The target is thiol reductase thioredoxin from Desulfobacterales.

Target sequence: MGFDSLPVKGKVTLIDLGSNSCIPCKMMAPILEKIKERYQGKAEVIVIDIYKYRDQAQRFKIRAIPTQIFFNEKGDEVFRHLGFMSEKDIVSKMRELGVN

Starting nanobody, numbered sequentially along the chain: QVQLVESGGGLVQAGGSLRLSCAASGNLSNFNSMGWYRQTPGSQRELVATIFSEGGNYAGNTNYVDSVKGRFTISGDNAKNTVYLQMSSLKPEDTAVYYCNLYKHYLVDTKPPSYWGQGTQVTVSS

In silico complex, binder last:
């Protein structure tokens, strides 16, 4: 699956950019699995390993990992968070963007 | 190389407070995150809180697990290259070995290293 189709128009998209060797990223893995399940069919939740897909770090202009980027249904970036993001904070941002 | 030295652990009654310190030395260049993790016997280390720095300059980008929000505060002292965890309203469930970690963010060809302290015991009695 190519990442060139992200963000997905018509849905809120959350992109988490990280790595499997990044300790805070590893702590987010179970959270992101819960988030994918919660928002299945309601929002796109995509995890990108920037050491496997190095062009994506440059494309999204990230400075550190993990980084979470939220896109509205029009495909506009509306919020960016640096570091570990808790489940409650992700759910709160999704609600702010109209995803329940 | 980076060295991390924790201090400030101990025995405290429930409802009490402790302040943990983590002094960092060595190559602190580039963008780093420092943080506190904790571990009980038989469990994996759990993230507690992190703070980001660039060249030892702590910018206040802090993150916490939900279980400690409102009770724990992570902060840094730029002059001392030291990160603190102020723990308040302590509960017996906070009993653990607390480890300081530094993760160097390096977005080029090699995966960045991380460094751990030796840990400091926090025991909260009921």
């Amino acid at each position: 699956m190519g990442f060139d189709s992200l963000p997905v128009k018509g849905k809120v998209t959350l992109i988490d950019l990280g790595s499997n060797s990044c300790i805070p990223c590893k702590m987010m893995a179970p959270i992101l699995e819960k988030i994918k399940e919660r928002y299945q069919g309601k929002a796109e939740v995509i995890v990108i390993d920037i050491y496997k897909y190095r062009d994506q770090a440059q494309r999204f202009k990230i400075r550190a990992i993990p980084t979470q980027i939220f896109f509205n249904e029009k495909g506009d970036e509306v919020f960016r968070h640096l570091g570990f993001m808790s489940e409650k904070d992700i759910v709160s941002k999704m609600r702010e963007l109209g995803v329940n | 190389q980076v060295q991390l030295v924790e201090s400030g652990g101990g025995l405290v009654q429930a409802g009490g407070s402790l302040r943990l310190s983590c002094a960092a030395s060595g190559n602190l260049s580039n963008f780093n995150s420092m943080g506190w993790y904790r571990q009980t016997p038989g469990s994996q280390r759990e993230l507690v809180a992190t703070i980001f720095s660039e060249g030892g300059n702590y910018a206040g980008n802090t993150n916490y697990v939900d279980s400690v929000k409102g009770r724990f505060t992570i902060s840094g002292d730029n002059a001392k290259n030291t990160v603190y965890l102020q723990m308040s309203s302590l509960k017996p469930e906070d009993t653990a070995v607390y480890y300081c970690n530094l993760y160097k963010h390096y977005l080029v060809d090699t995966k960045p290293p991380s460094y751990w302290g030796q840990g400091t015991q926090v025991t909260v009695s009921s």

All structures and binding outcomes here are computed, not measured.

## Candidate 1: positions 31 and 109

Problem: Do the nanobody replacements Phe31Tyr and Asp109Thr compromise recognition of the target?

Solution: No, predicted recognition improves. In CDR1, Phe31 rests against target Ala64 and Leu82, whereas the more polar Tyr31 lies against target Arg63. Position 109 only grazes target Arg54 either way. Elsewhere, binder Asn61 gains a hydrogen bond to the target's Leu82 backbone, while binder Val65 and Val108 lose contacts. Neither replacement can take sole credit. Both enter the template, the best design so far, on which each new candidate is built.

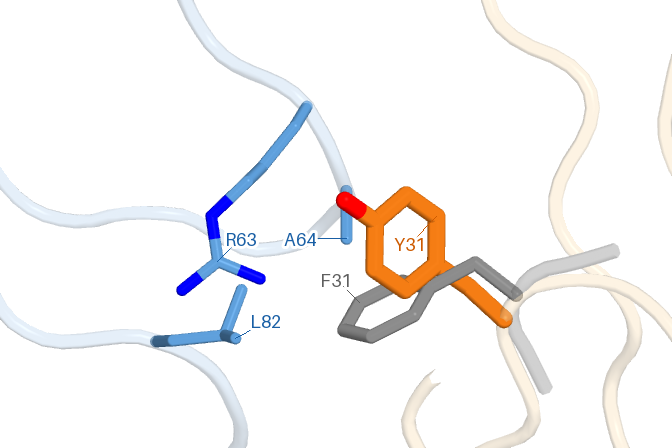
Phe31Tyr beside target Arg63, Ala64 and Leu82, with the old side chain gray, the new one orange and target residues blue. In every panel, a dashed line is a polar contact in that particular model; a bond that most other predictions lack is treated as absent in the text.

## Candidate 2: positions 31, 103 and 107

Problem: With Tyr31Thr, Tyr103Phe and Leu107Met, is the nanobody expected to bind less well than the template?

Solution: Yes, much weaker binding is predicted. The small Thr31 hardly reaches target Arg63. In CDR3, Tyr103 sits against target Cys22, Pro24 and Ile65; Phe103, lacking the hydroxyl, loses the proline. Met107 keeps leucine's contacts with target Ile62 and Arg63 and adds Ile50, apparently without making up for the losses.

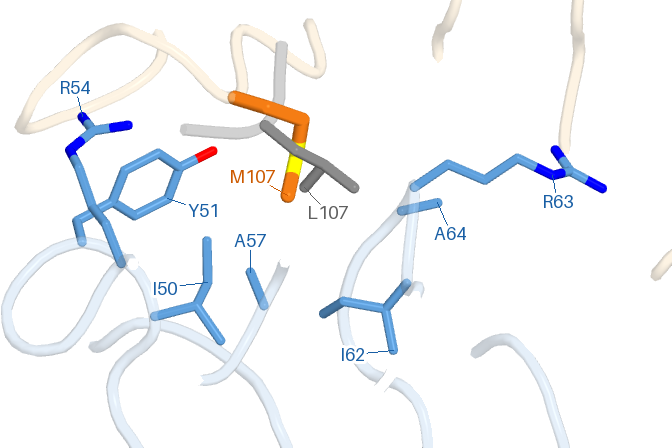
Leu107Met among target residues including Ile50, Ile62 and Arg63.

## Candidate 3: positions 103 and 110

Problem: Suppose someone swaps in Tyr103Val and Thr110Trp. Is that an upgrade for binding?

Solution: No, a large predicted downgrade. Valine is probably too short to cover tyrosine's patch around target Cys22, and tryptophan adds bulk where the binder's backbone hydrogen-bonds to target Tyr51. No reliable pose emerges, so both explanations are conjecture.

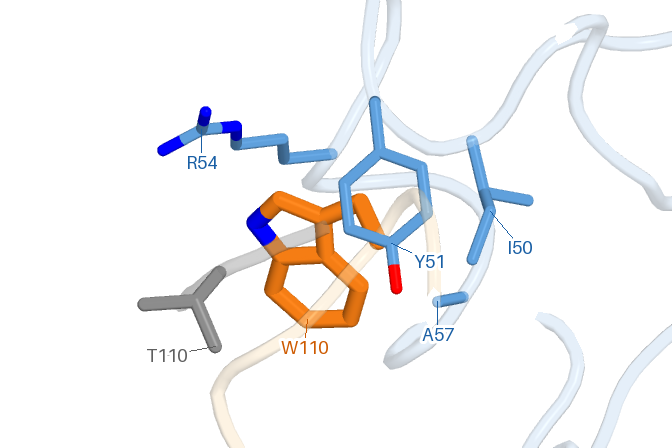
Thr110Trp laid onto the template's pose, near target Ile50, Tyr51, Arg54 and Ala57.

## Candidate 4: positions 103 and 114

Problem: Does the Tyr103Met, Ser114Trp variant bind less or more avidly than the template?

Solution: Far less avidly, by prediction. A flexible chain replaces the ring lying against target Cys22, Pro24 and Ile65, and a large indole replaces a serine that just brushes target Ile23. Lost packing or crowding could be responsible, but the new contacts cannot be trusted.

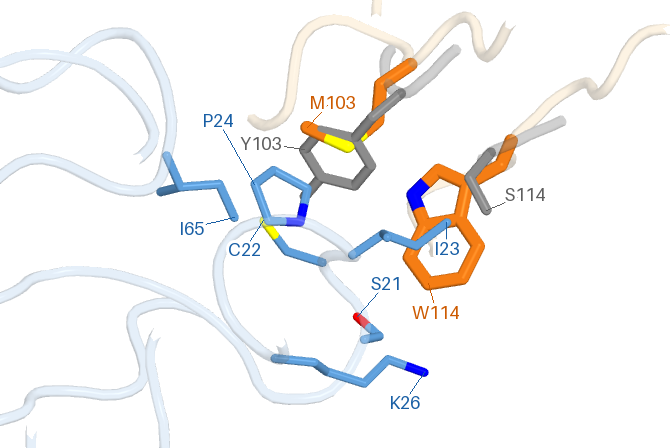
Tyr103Met and Ser114Trp with target Cys22, Ile23, Pro24 and Ile65.

## Candidate 5: positions 107 and 110

Problem: Do Leu107Ile and Thr110Asn compromise recognition?

Solution: Yes, modelled recognition suffers badly. Ile107 trades target Ile62 for Ala64, and Asn110 loses threonine's backbone hydrogen bond to target Tyr51. The loop gains backbone bonds to target Arg54, but binder His105 stops packing against target Ile65. Even these modest chemical changes seem to rearrange CDR3.

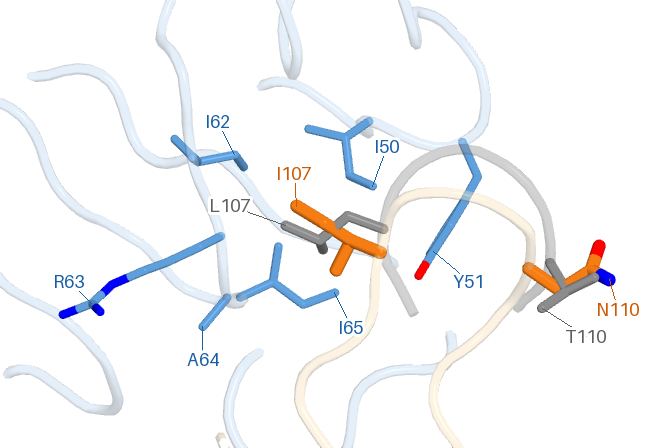
Leu107Ile and Thr110Asn near target Tyr51, Ile62, Arg63 and Ala64.

## Candidate 6: positions 52, 107 and 114

Problem: Are Phe52Tyr, Leu107His and Ser114Asp expected to weaken binding?

Solution: Yes, far weaker binding is predicted. In the template, Phe52 of CDR2 covers target Ala64 and Leu82, Leu107 meets target Ile62 and Arg63, and Ser114 skims target Ile23. Extra polarity may suit these largely hydrophobic neighbors poorly, though the candidate has no dependable pose to confirm it.

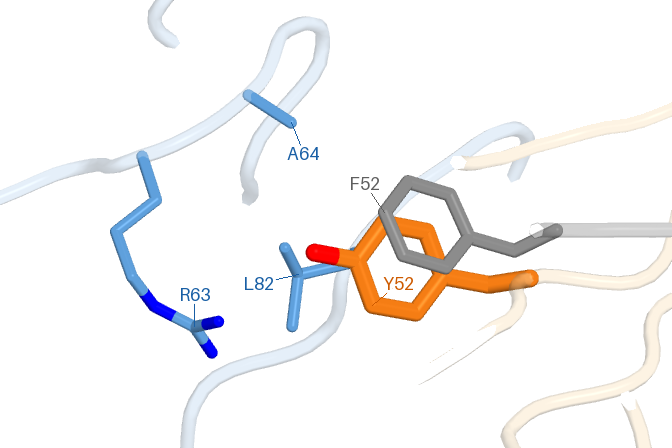
Phe52Tyr beside target Arg63, Ala64 and Leu82.

## Candidate 7: positions 52, 101 and 106

Problem: Suppose Phe52Tyr comes with Asn101Asp and Tyr106Gln. Is that an upgrade?

Solution: No, a steep computed downgrade. The template's Asn101 and Tyr106 make only glancing contact with target Ile23 and Tyr51, respectively. A charge near that isoleucine, or a hydroxyl near target Leu82, could be costly to bury, but the complex is too uncertain to tell.

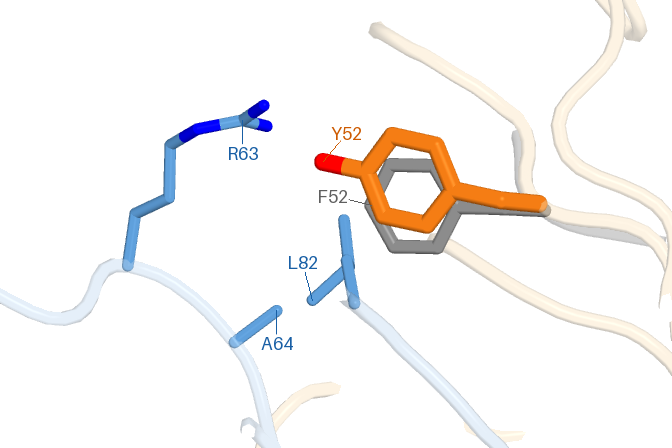
Phe52Tyr overlaid on the template's pose, with target Arg63, Ala64 and Leu82.

## Candidate 8: positions 106 and 114

Problem: With Tyr106Ile and Ser114Ala, does the nanobody bind less or more avidly?

Solution: Less avidly, the prediction says. Tyr106 lightly touches target Tyr51, as Ser114 does target Ile23, and neither replacement holds a steady contact. Such small losses do not clearly explain the decline.

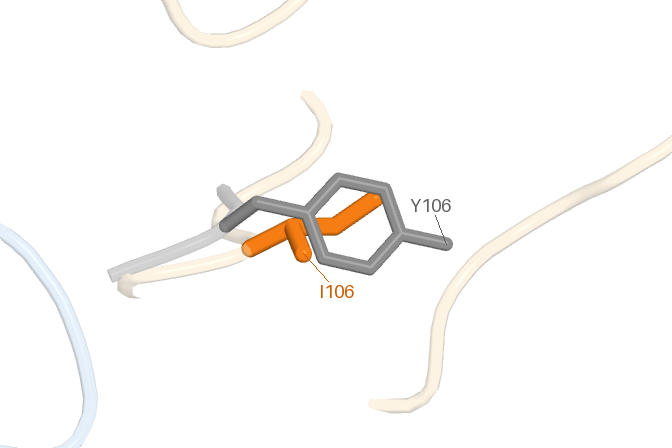
Tyr106Ile, with no target residue near enough to draw.

## Candidate 9: positions 52, 103 and 109

Problem: Is recognition compromised by Phe52Tyr, Tyr103Gly and Thr109Ile?

Solution: Yes, predicted recognition falls sharply. Tyr52 preserves the packing against target Ala64 and Leu82, and Ile109 stays peripheral. Gly103, however, gives up target Cys22, Pro24 and Ile65, while binder His105 and Pro112 lose target Ala64 and Tyr51, respectively. The missing ring at 103 is the likeliest cause, though it is not tested alone.

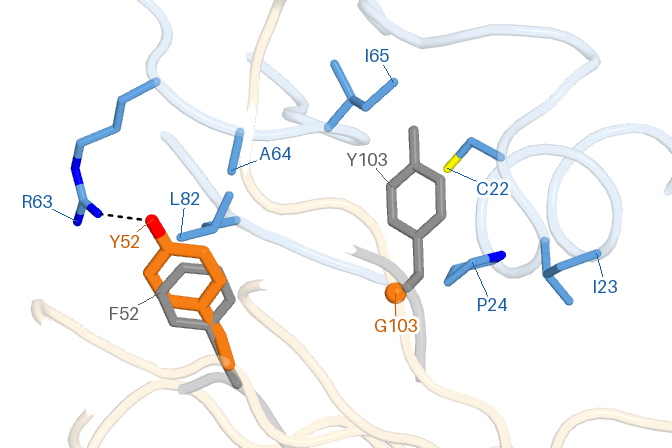
Phe52Tyr and Tyr103Gly with target Cys22, Pro24, Ala64, Ile65 and Leu82.

## Candidate 10: positions 103 and 107

Problem: Is the Tyr103Ser, Leu107Glu variant expected to bind more poorly than the template?

Solution: Yes, weaker binding is predicted. Ser103 loses the packing around target Cys22, and Glu107 exchanges packing against target Ile62 and Arg63 for a backbone hydrogen bond to Tyr51. Binder Tyr106 picks up target Ile50 and Ala57, which may soften the loss.

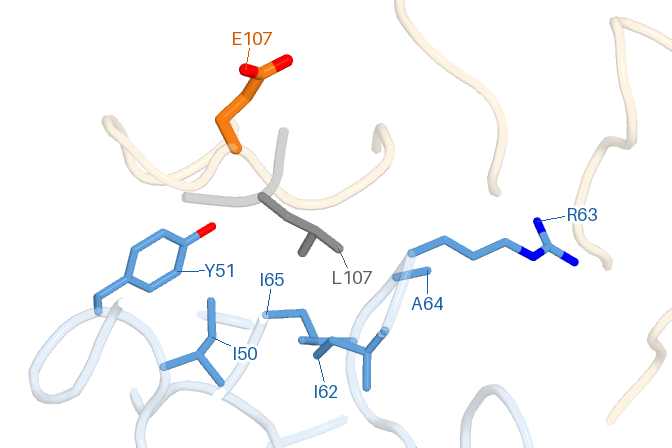
Leu107Glu near target Tyr51, Ile62 and Arg63.

## Candidate 11: positions 54 and 107

Problem: Suppose we swap in Glu54Val and Leu107Pro. Is that an upgrade?

Solution: No, the prediction is more of a wash. Val54 loses glutamate's salt bridge to target Arg63, and Pro107 loses leucine's packing. But the pose shifts: binder Val108 now meets target Arg63, and binder Tyr103 hydrogen-bonds to the target's Ile23 backbone. These gains may offset the losses. The template stays unchanged.

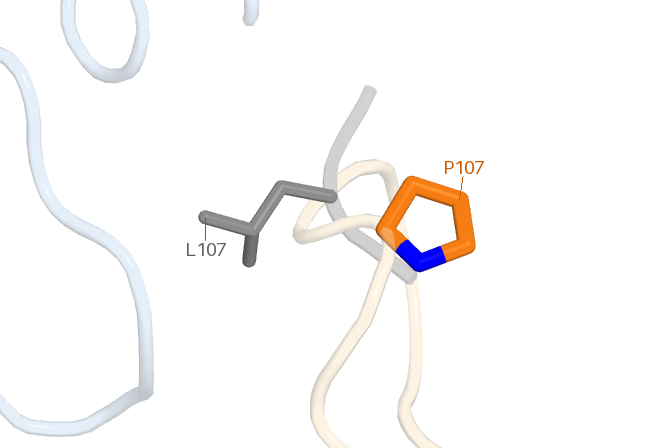
Leu107Pro, with the old binder laid onto the new pose and no target residue close enough to draw.

## Candidate 12: positions 54 and 107 again

Problem: Does the Glu54Gln, Leu107Tyr variant bind less or more avidly than the template?

Solution: Less avidly, as modelled. Neutral Gln54 cannot keep the salt bridge to target Arg63, and the larger Tyr107 leaves target Ile62 and Arg63 for Ala57. This time no neighbor takes up the arginine, which may explain the difference.

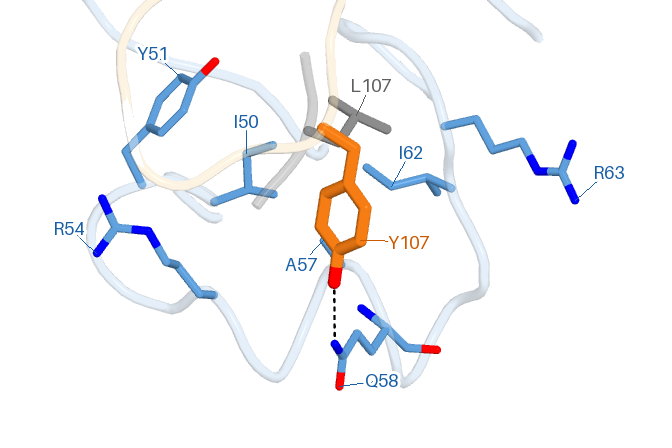
Leu107Tyr among target residues including Ala57, Ile62 and Arg63.

## Candidate 13: positions 101 and 107

Problem: Do Asn101Phe and Leu107Met compromise recognition?

Solution: Yes, computed recognition is severely compromised. Phe101 adds a bulky ring where asparagine only skims target Ile23, and Met107 is more flexible than the leucine resting on target Ile62 and Arg63. With no convincing pose, the cause remains open.

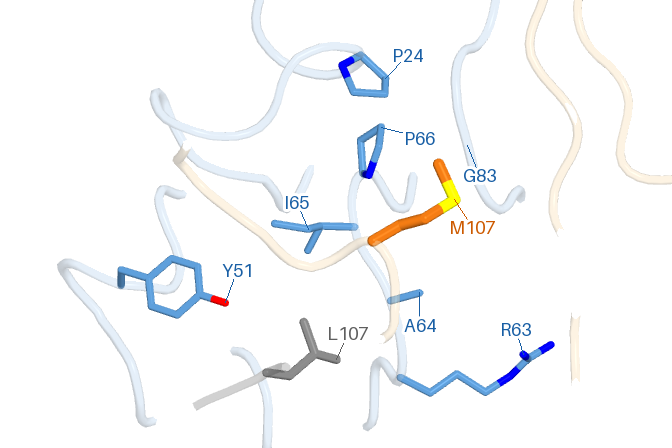
Leu107Met placed on the template's pose, near target Tyr51, Arg63, Ala64 and Ile65.

## Candidate 14: positions 33, 55 and 103

Problem: Would one expect the Ser33Trp, Gly55Ser, Tyr103Glu variant to bind less well?

Solution: No, better binding is expected. Ser33 scarcely reaches target Pro24, but Trp33 spreads across Pro24, Leu82 and Gly83 and hydrogen-bonds to the target's Ile65 backbone. An indole suits this spot, offering a broad nonpolar face and a hydrogen-bond donor.

Glu103 retains only target Cys22, so tryptophan plausibly takes over tyrosine's work at target Pro24 and Ile65. Ser55, like glycine before it, makes no lasting contact. Binder Thr110 also gains a backbone bond to target Ser21 and packing against Tyr51. All three replacements join the template.

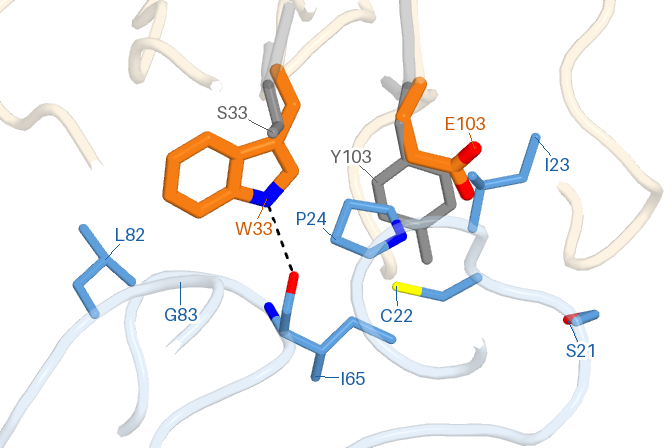
Tyr103Glu and Ser33Trp with target Cys22, Pro24, Ile65, Leu82 and Gly83.

## Candidate 15: positions 33, 54 and 113

Problem: Suppose Trp33Ser, Glu54Asp and Pro113Leu go in. Is that an upgrade?

Solution: No, a major predicted downgrade. Serine surrenders tryptophan's packing and hydrogen bond, leaving a faint touch on target Pro24. Neither Glu54 nor Pro113 has a steady contact in this template; Asp54 merely grazes target Arg63, and Leu113 adds nothing. This points to Trp33 as an anchor, without isolating it.

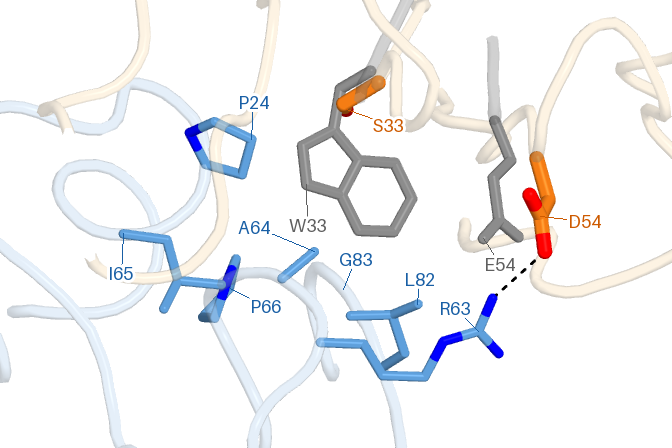
Trp33Ser and Glu54Asp near target Pro24, Arg63, Ile65 and Leu82.

## Candidate 16: positions 32 and 106

Problem: Do Asn32Ile and Tyr106Trp make binding less or more avid?

Solution: Less avid, according to the prediction. Trp106 keeps the backbone hydrogen bond to target Tyr51 and adds packing against Tyr51, Ala64 and Ile65. Position 32 has no stable contact either way, and binder Asn61 loses its packing against target Leu82. The contacts do not readily explain this result.

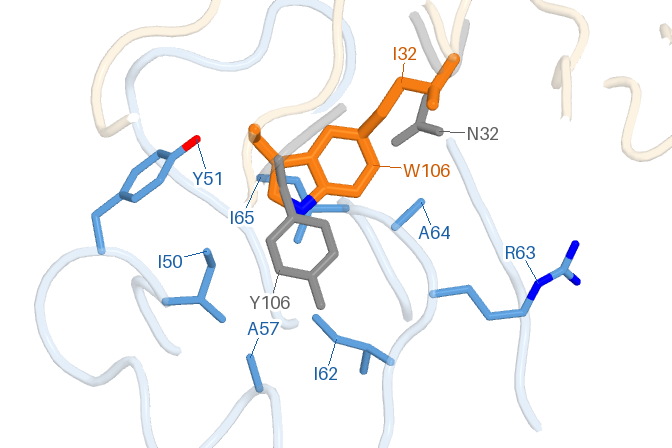
Tyr106Trp and Asn32Ile with target Tyr51, Ala64 and Ile65.

## Candidate 17: positions 54 and 103

Problem: Do Glu54Asp and Glu103Phe compromise recognition?

Solution: Yes, modelled recognition drops steeply. Asp54 shortens a side chain with no steady partner, while Phe103 puts a nonpolar ring where glutamate meets target Cys22. No trustworthy pose results, but a preference for a long, polar-tipped residue at 103 would fit the earlier candidates too.

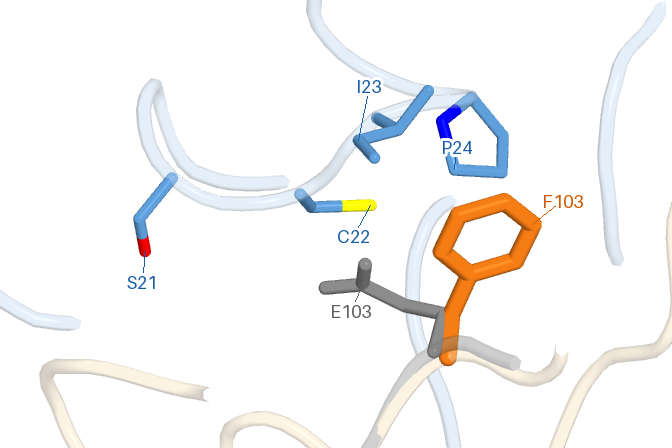
Glu103Phe beside target Ser21, Cys22, Ile23 and Pro24.

## Candidate 18: positions 31 and 109

Problem: Is the Tyr31Ser, Thr109Glu variant expected to bind less well than the template?

Solution: No, better binding is predicted. Tyr31 has no consistent contact in this template, so serine probably sacrifices little. Unlike Thr109, Glu109 hydrogen-bonds to target Tyr51, and binder Leu107 gains a bond to the same residue. Both use the binder's backbone, suggesting a better-seated loop rather than a new charge pair. Both replacements are kept.

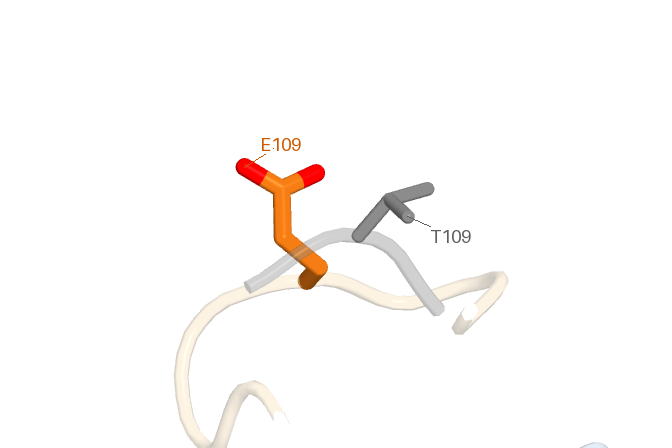
Thr109Glu, with no target residue within drawing distance.

## What this target wants

Candidate 18 is the best design overall. It carries Phe31Ser, Ser33Trp, Gly55Ser, Tyr103Glu and Asp109Glu, has a confidently modelled interface, and is predicted to bind far better than the starting nanobody.

Final sequence: QVQLVESGGGLVQAGGSLRLSCAASGNLSNSNWMGWYRQTPGSQRELVATIFSESGNYAGNTNYVDSVKGRFTISGDNAKNTVYLQMSSLKPEDTAVYYCNLEKHYLVETKPPSYWGQGTQVTVSS

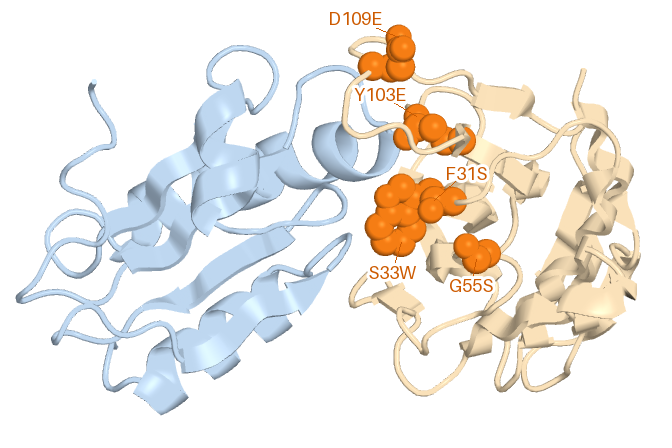
The final complex, with the target pale blue, the binder pale orange and side chains that differ from the start as orange spheres.

The predictions favor an aromatic center: binder Trp33 across target Pro24, Leu82 and Gly83, and binder Phe52 against target Ala64 and Leu82. The binder's Trp33 and His105 both hydrogen-bond to the target's Ile65 backbone.

In CDR3, they favor a long, polar-tipped residue at 103, where the final glutamate packs against target Cys22 and Ile23 and bonds to the latter's backbone. Leucine suits 107, against target Ile50, Arg63 and Ala64, while the surrounding binder backbone bonds to target Tyr51 and Ser21. In CDR2, acidic Glu54 pairs with target Arg63 in the final model, though not in every template.

The framework contacts are never varied directly. Hydrophobic binder Tyr37, Leu47 and Trp116 cover target Ile23, Met27 and Phe84, while polar binder Asn63, Asp66 and Lys69 engage target His81, Ser86, Lys88 and Asp89.

Because replacements always come in groups, the cautions are tentative. The predictions disfavor shrinking Trp33, adding a hydroxyl to Phe52, putting a small or nonpolar residue at 103, and replacing Leu107, which at best breaks even.